Side-chain swaps in a minibinder against a Xenorhabdus DUF306 protein

The target is a DUF306 domain-containing protein from Xenorhabdus.

Target sequence: MKKAIPLVVATLLLTACQSSGVNATGNVSVRDLKNHHFALVSVNSEEVSNKEDSKLSIAFDERMGISGAMCNSFGGISKLKNNILTVKILNNSRIYCINERLNQWDNVLIEMLTKGAKVSLIGKQLTLVNGKNTLVYILRDLDQ

Starting minibinder sequence: MKGFLIKYEDKNGKIRYAQVKFSDDVKDAEEMFNALVEIVKEMKDRGFKVLEIKYFDGGEEIEIPVDFVLEVAN

The two are predicted to dock like this:
Amino acid sequence: MKKAIPLVVATLLLTACQSSGVNATGNVSVRDLKNHHFALVSVNSEEVSNKEDSKLSIAFDERMGISGAMCNSFGGISKLKNNILTVKILNNSRIYCINERLNQWDNVLIEMLTKGAKVSLIGKQLTLVNGKNTLVYILRDLDQ
Amino acid sequence: MKGFLIKYEDKNGKIRYAQVKFSDDVKDAEEMFNALVEIVKEMKDRGFKVLEIKYFDGGEEIEIPVDFVLEVAN
Repeated sequence: MKKAIPLVVATLLLTACQSSGVNATGNVSVRDLKNHHFALVSVNSEEVSNKEDSKLSIAFDERMGISGAMCNSFGGISKLKNNILTVKILNNSRIYCINERLNQWDNVLIEMLTKGAKVSLIGKQLTLVNGKNTLVYILRDLDQ
Repeated sequence: MKGFLIKYEDKNGKIRYAQVKFSDDVKDAEEMFNALVEIVKEMKDRGFKVLEIKYFDGGEEIEIPVDFVLEVAN
């Protein structure tokens, strides 16, 4: 007899993955971020192409200096407090990319970091949320 | 949204722009100016020539005298 397992599994996955999911209540510590490199997976459920993958990233140094890029490179000193990641003073280059999506993603990331992004880490997946915007990264240290 | 737009010449003579943006909880003008000075120091150390600095706040822009900032950064 076939069971309604696919429907139940889909419901559970939707509940666990869609919203504030139970696992999203886990704390992120400075130790989880320091000296790690994270590659961009998606912006608001829009997937990053595999050719852009390694260039679209954020990284943290040992003093929580954050750096990365979408269209433009950026940098600053980050602070993590109560699962909120904020960059108090963010500097960035100002070029225009022909890929308009990258220009728009610059704006999303910069605004998110200056206003404060709620962060969660589940396995290797780092998620940043501010308002309606969601950025998903995956841990990918280049030099192990 | 508050910050600075910096026009500079890089080591190769190309004109470039950099932006400094402050989180909303930064309200102190002295804190913002000190950050600008530190960034300009770093740009000078990299061999960049700072040409123009503008302060922006919600779309309004105000020229900041580059010579003044360079004197403080020295």

Every structure and every effect on binding described here comes from computation, and none has been measured.

The first candidate makes two swaps in the binder, K21→F in its second strand and S23→E in the loop that follows, and computed binding goes down. The model cannot place either the starting design or this variant reliably on the target, so there are no contacts to compare, and neither swap can be blamed alone. The starting design remains the baseline, the best design so far and the one on which each new candidate is built.

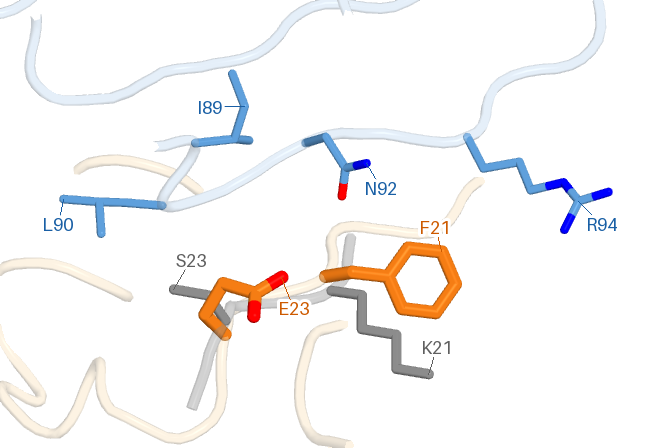
K21→F and S23→E near target I89, L90, N92 and R94, with the old binder laid onto the new pose, old side chains in gray, new ones in orange and target residues in blue. The close-ups each come from a single predicted structure, whose polar contacts are dashed; the description keeps to bonds found in a majority of the models.

E31→A, in the binder's first helix, is predicted to be deleterious. Alanine removes a negative charge and most of the side chain. Either could matter, but without a dependable bound structure before or after the swap, the cause stays open.

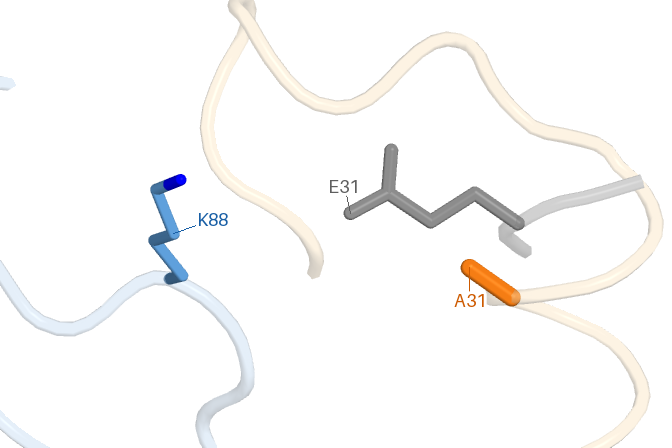
Binder swap E31→A, shown with target K88.

With E31→Q at the same position, the design is less likely to bind, by the model. Its placement is again uncertain, but the chemistry is informative: glutamine keeps roughly the size and shape of glutamate while dropping the charge. Since both neutral replacements fall short, the negative charge is probably what counts, and the baseline keeps E31.

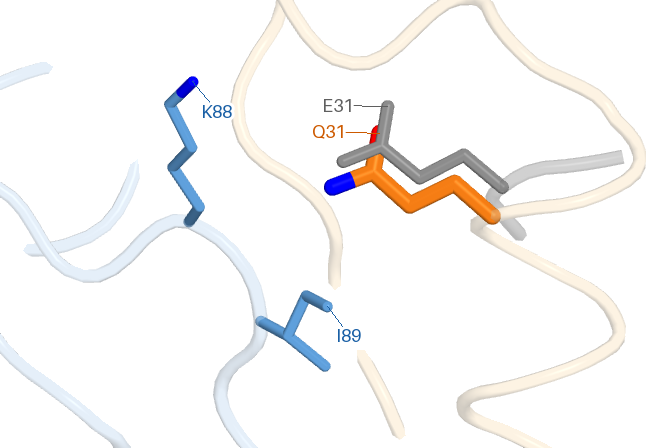
Binder swap E31→Q, shown with target K88 and I89.

Q19→W, in the binder's second strand, is predicted to diminish binding. A flexible polar amide gives way to a bulky aromatic ring system. Neither version settles into a trustworthy complex, so no particular contact accounts for the loss.

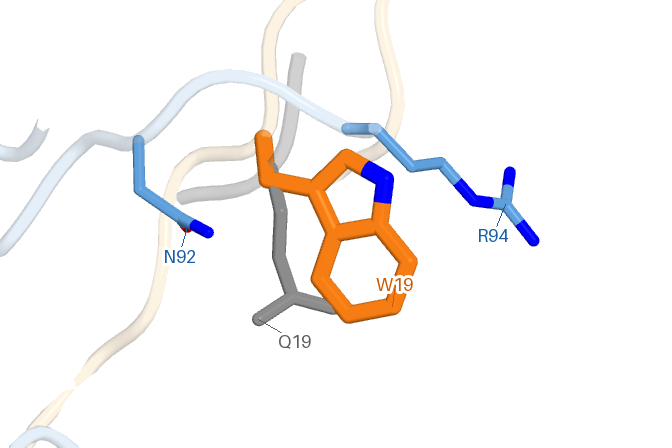
Binder swap Q19→W beside target N92 and R94.

The swap I39→V, in the binder's first helix, is predicted to be neutral. Valine is one carbon smaller than isoleucine and similarly branched and hydrophobic, so the chemistry changes little. The binding mode remains unresolved, and the baseline stays as it is.

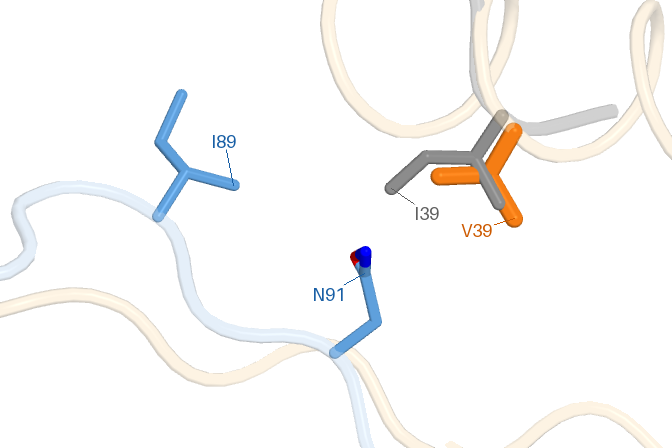
Binder swap I39→V, with target I89 and N91.

The next candidate carries Q19→E in the binder's second strand, and computed binding goes up. Where the glutamine version had no reliable placement, this one has a defined interface. Binder E19 forms a backbone-to-backbone hydrogen bond with target N92, the kind that joins neighboring strands in a sheet, and makes further hydrogen bonding to that residue. Its side chain lies against target R94 and forms a salt bridge with it.

Glutamine and glutamate are nearly the same size, so the gain most likely comes from setting a negative charge beside the positive arginine, something tryptophan could not offer either. The E19 design becomes the baseline.

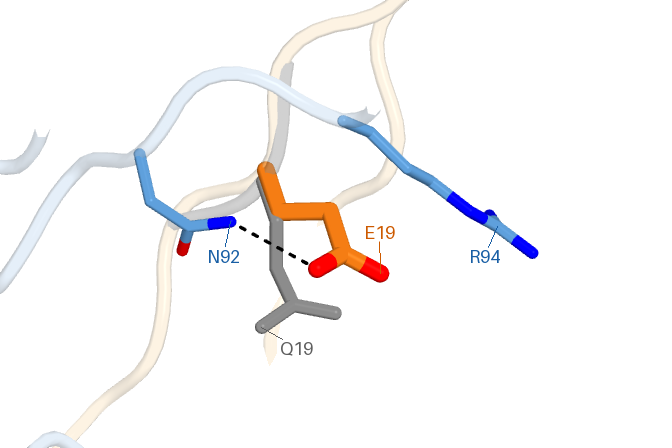
Binder swap Q19→E beside target N92 and R94.

Further along the same binder strand, F22→Y makes the modelled interface deteriorate. Binder F22 rests against target I89, a pairing of two hydrophobic side chains, whereas the tyrosine variant can no longer be placed with confidence. The only addition is a hydroxyl group, which suggests that this site has little tolerance for extra polarity or length at the tip of the ring. F22 stays.

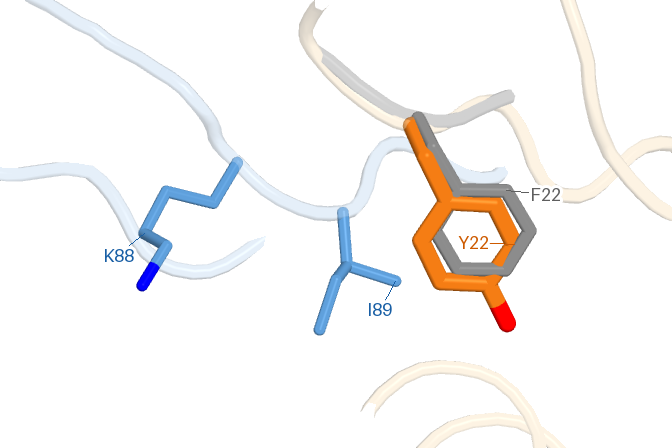
Binder swap F22→Y, with target K88 and I89.

V20→T, also in the binder's second strand, is predicted to boost binding greatly. The valine only grazes target I89, L90 and N91, while the threonine forms a hydrogen bond with N91. Threonine has almost the same branched shape as valine and is similarly at home in a strand, but carries a hydroxyl in place of one methyl. It probably gives the target's asparagine a polar partner without disturbing the fit. The baseline now carries both E19 and T20.

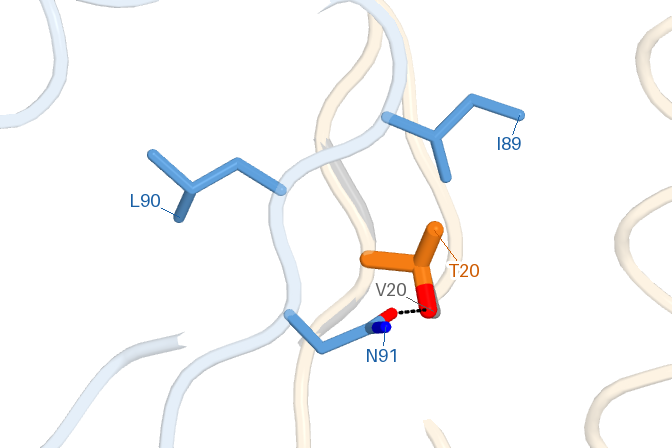
Binder swap V20→T alongside target I89, L90 and N91.

When the binder loop after this strand receives S23→F, computed binding goes down sharply. In the baseline, S23 makes a main-chain hydrogen bond with the backbone of target K88 and nestles against target K88 and T114. With phenylalanine, the model finds no dependable arrangement. A plausible reading is that a large ring cannot fit where the two backbones come so close, and the serine is kept.

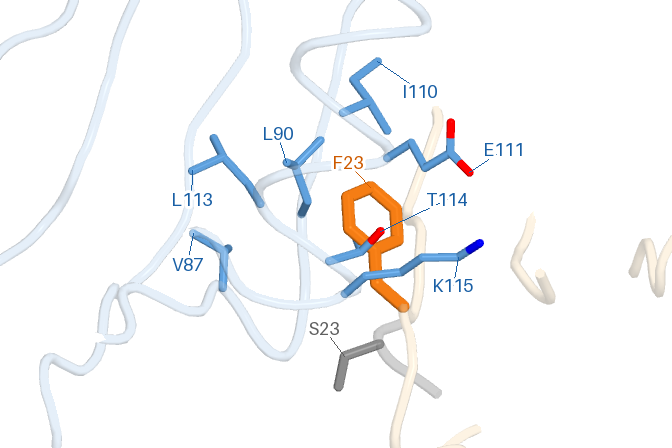
Binder swap S23→F, with the variant laid onto the earlier design's pose, among target V87, L90, I110, E111, L113, T114 and K115.

One step along the binder loop, D24→A leaves computed binding about the same. The aspartate only brushes target T114 and K115, and the alanine keeps a faint contact with T114. Elsewhere, binder K21 stops leaning on target I110, at no evident net cost. Position 24 seems to sit at the rim of the interface, where its charge adds little. The swap is not carried forward.

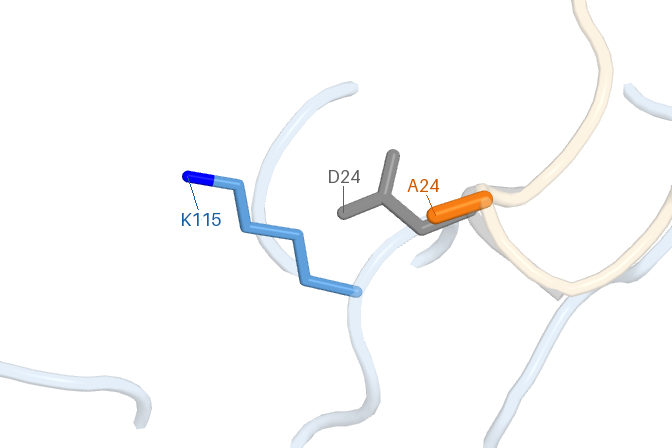
Binder swap D24→A near target K115.

Combining M1→L at the binder's N-terminus with F22→Y in its second strand is predicted to be strongly deleterious. The contacts do not explain this: leucine lies against target T114 as methionine did, and tyrosine lies against target I89 as phenylalanine did. F22→Y was unfavorable alone on an earlier baseline and may well contribute, but the share due to M1→L is unknown. Both swaps are dropped.

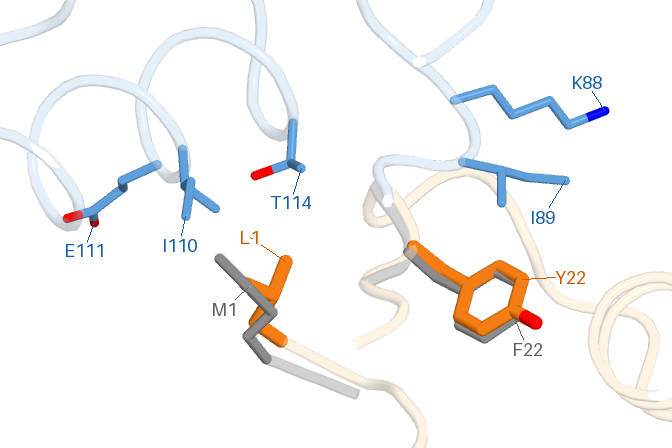
Binder swaps M1→L and F22→Y, with target K88, I89, I110, E111 and T114.

A candidate with F22→H in the binder's strand and D24→E in the adjoining loop is much less likely to bind, by the model. The baseline has F22 against target I89 and D24 just reaching target T114 and K115, but the variant has no reliable docking position. Histidine is smaller and more polar than phenylalanine, and so probably a poorer partner for isoleucine. Because position 24 tolerated alanine, suspicion falls mainly on F22→H, although this pair does not isolate it.

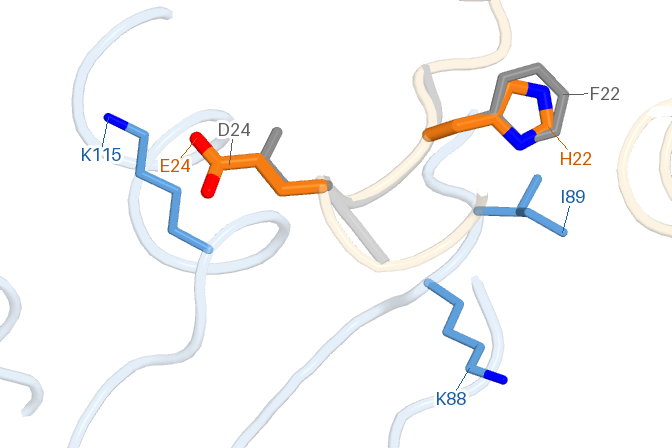
Binder swaps F22→H and D24→E, with target K88, I89 and K115.

With E19→F in the binder's second strand, the modelled interface deteriorates severely. The glutamate supplied hydrogen bonding to target N92, along with packing and a salt bridge to target R94, and without it the binder's placement becomes uncertain. An aromatic ring can in principle stack on an arginine, yet both phenylalanine and tryptophan have fared poorly here. This strengthens the inference that the position calls for an acidic side chain.

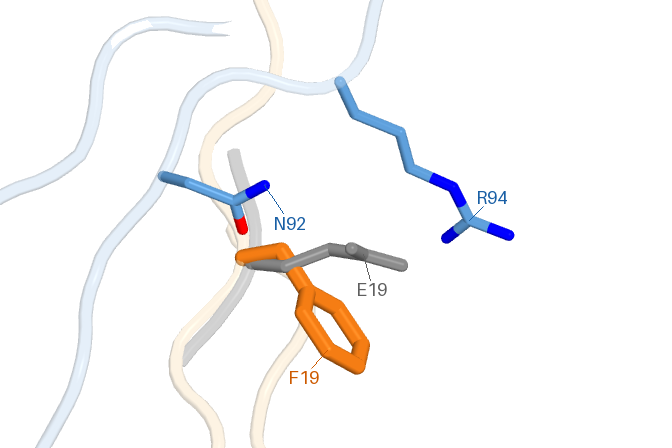
Binder swap E19→F beside target N92 and R94.

At the binder's N-terminus, M1→H is predicted to diminish binding. Histidine keeps the methionine's contact with target T114 and even adds a hydrogen bond to it, so the contacts alone give no reason for the drop. Perhaps the flexible, unbranched methionine adapts to the target's helix better than a rigid polar ring does. A new hydrogen bond need not be a net gain, since both partners must give up water to form it. The baseline keeps M1.

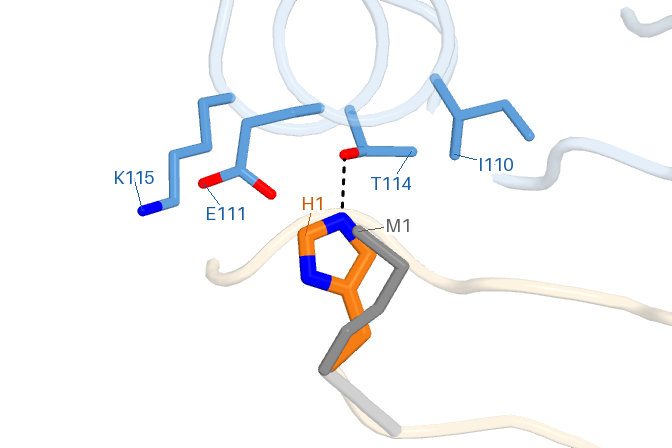
Binder swap M1→H near target I110, E111, T114 and K115.

Together, D25→E in the binder's loop and I39→K in its first helix are predicted to be beneficial. Binder D25 scarcely reaches target K88, whereas the longer E25 lies against it. At binder position 39, lysine has only a glancing contact with target N91, just as isoleucine did. Binder K21 again loses its contact with target I110.

The extra reach of an acidic side chain toward a lysine is the more visible explanation. However, I39→K also changes the charge and polarity of the helix, and neither swap is tested alone, so the credit belongs to the pair. Both enter the baseline.

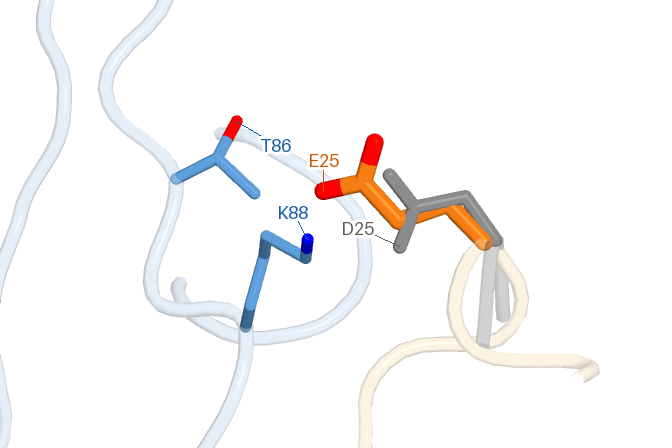
Binder swap D25→E, with target T86 and K88.

T20→Y, in the binder's second strand, sends computed binding far down. The threonine's hydrogen bond to target N91 is replaced by tyrosine packing against target I89 and N91. Binder K21 regains its contact with target I110, while binder A35, in the first helix, loses its contact with target I89. Tyrosine has a hydroxyl too, but holds it much farther from the backbone, and its ring may crowd the binder's helix away. Taken with the valine result, this suggests that the site needs a side chain that is both small and polar. T20 is retained.

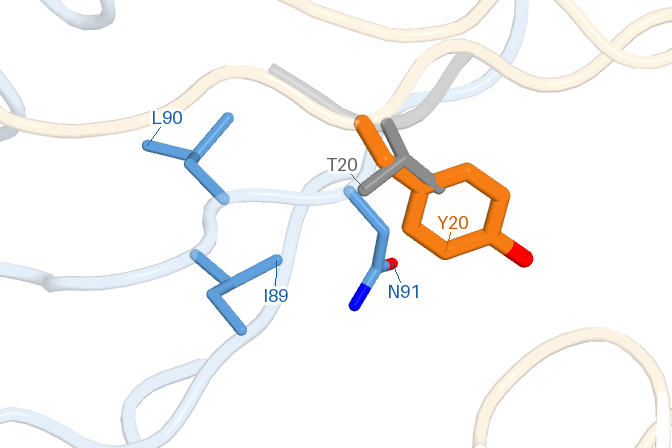
Binder swap T20→Y alongside target I89, L90 and N91.

The best design of the series carries Q19→E, V20→T, D25→E and I39→K. By the model, it is far more likely to bind than the starting design, and its interface is predicted with confidence.

Final minibinder sequence: MKGFLIKYEDKNGKIRYAETKFSDEVKDAEEMFNALVEKVKEMKDRGFKVLEIKYFDGGEEIEIPVDFVLEVAN

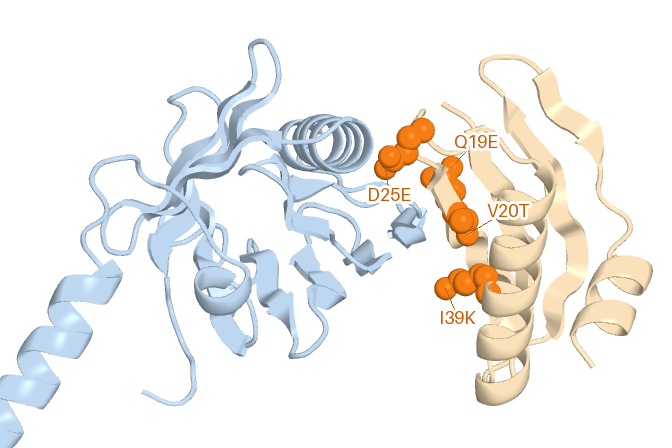
The whole final complex, with the target in pale blue, the binder in pale orange and the side chains that differ from the start as orange spheres.

Against this target, the predictions favor a binder that lays a strand along target residues K88 to R94. Backbone hydrogen bonds join binder Y17, E19, K21 and S23 to target R94, N92, L90 and K88, respectively. On that frame, the clearest side-chain preferences are glutamate at binder position 19 and threonine at 20. The glutamate hydrogen-bonds to target N92 and lies against target R94, as does binder L5 in the case of the arginine, though the salt bridge seen in earlier baselines is not evident in the final model. The threonine offers a short-reach hydroxyl to target N91.

Around the strand, the model favors hydrophobic cover for target I89, supplied by binder F22 and A35, and acidic neighbors for target K88. Binder E25 and V26 lie against that lysine, and binder E31 forms a salt bridge with it, which may explain why neutral residues at 31 fared worse. A small serine at binder position 23 and a methionine at position 1 meet the target's helix at T114, with the methionine also reaching target I110. Binder positions 24 and 39 appear more forgiving.

The predictions argue against aromatic rings at binder positions 19, 20 and 23, more polar rings at 22, histidine at 1, and removal of the charge at 31. They lean instead toward swaps that keep a side chain close to its original size while matching its charge or hydrogen bonding to the target residue opposite.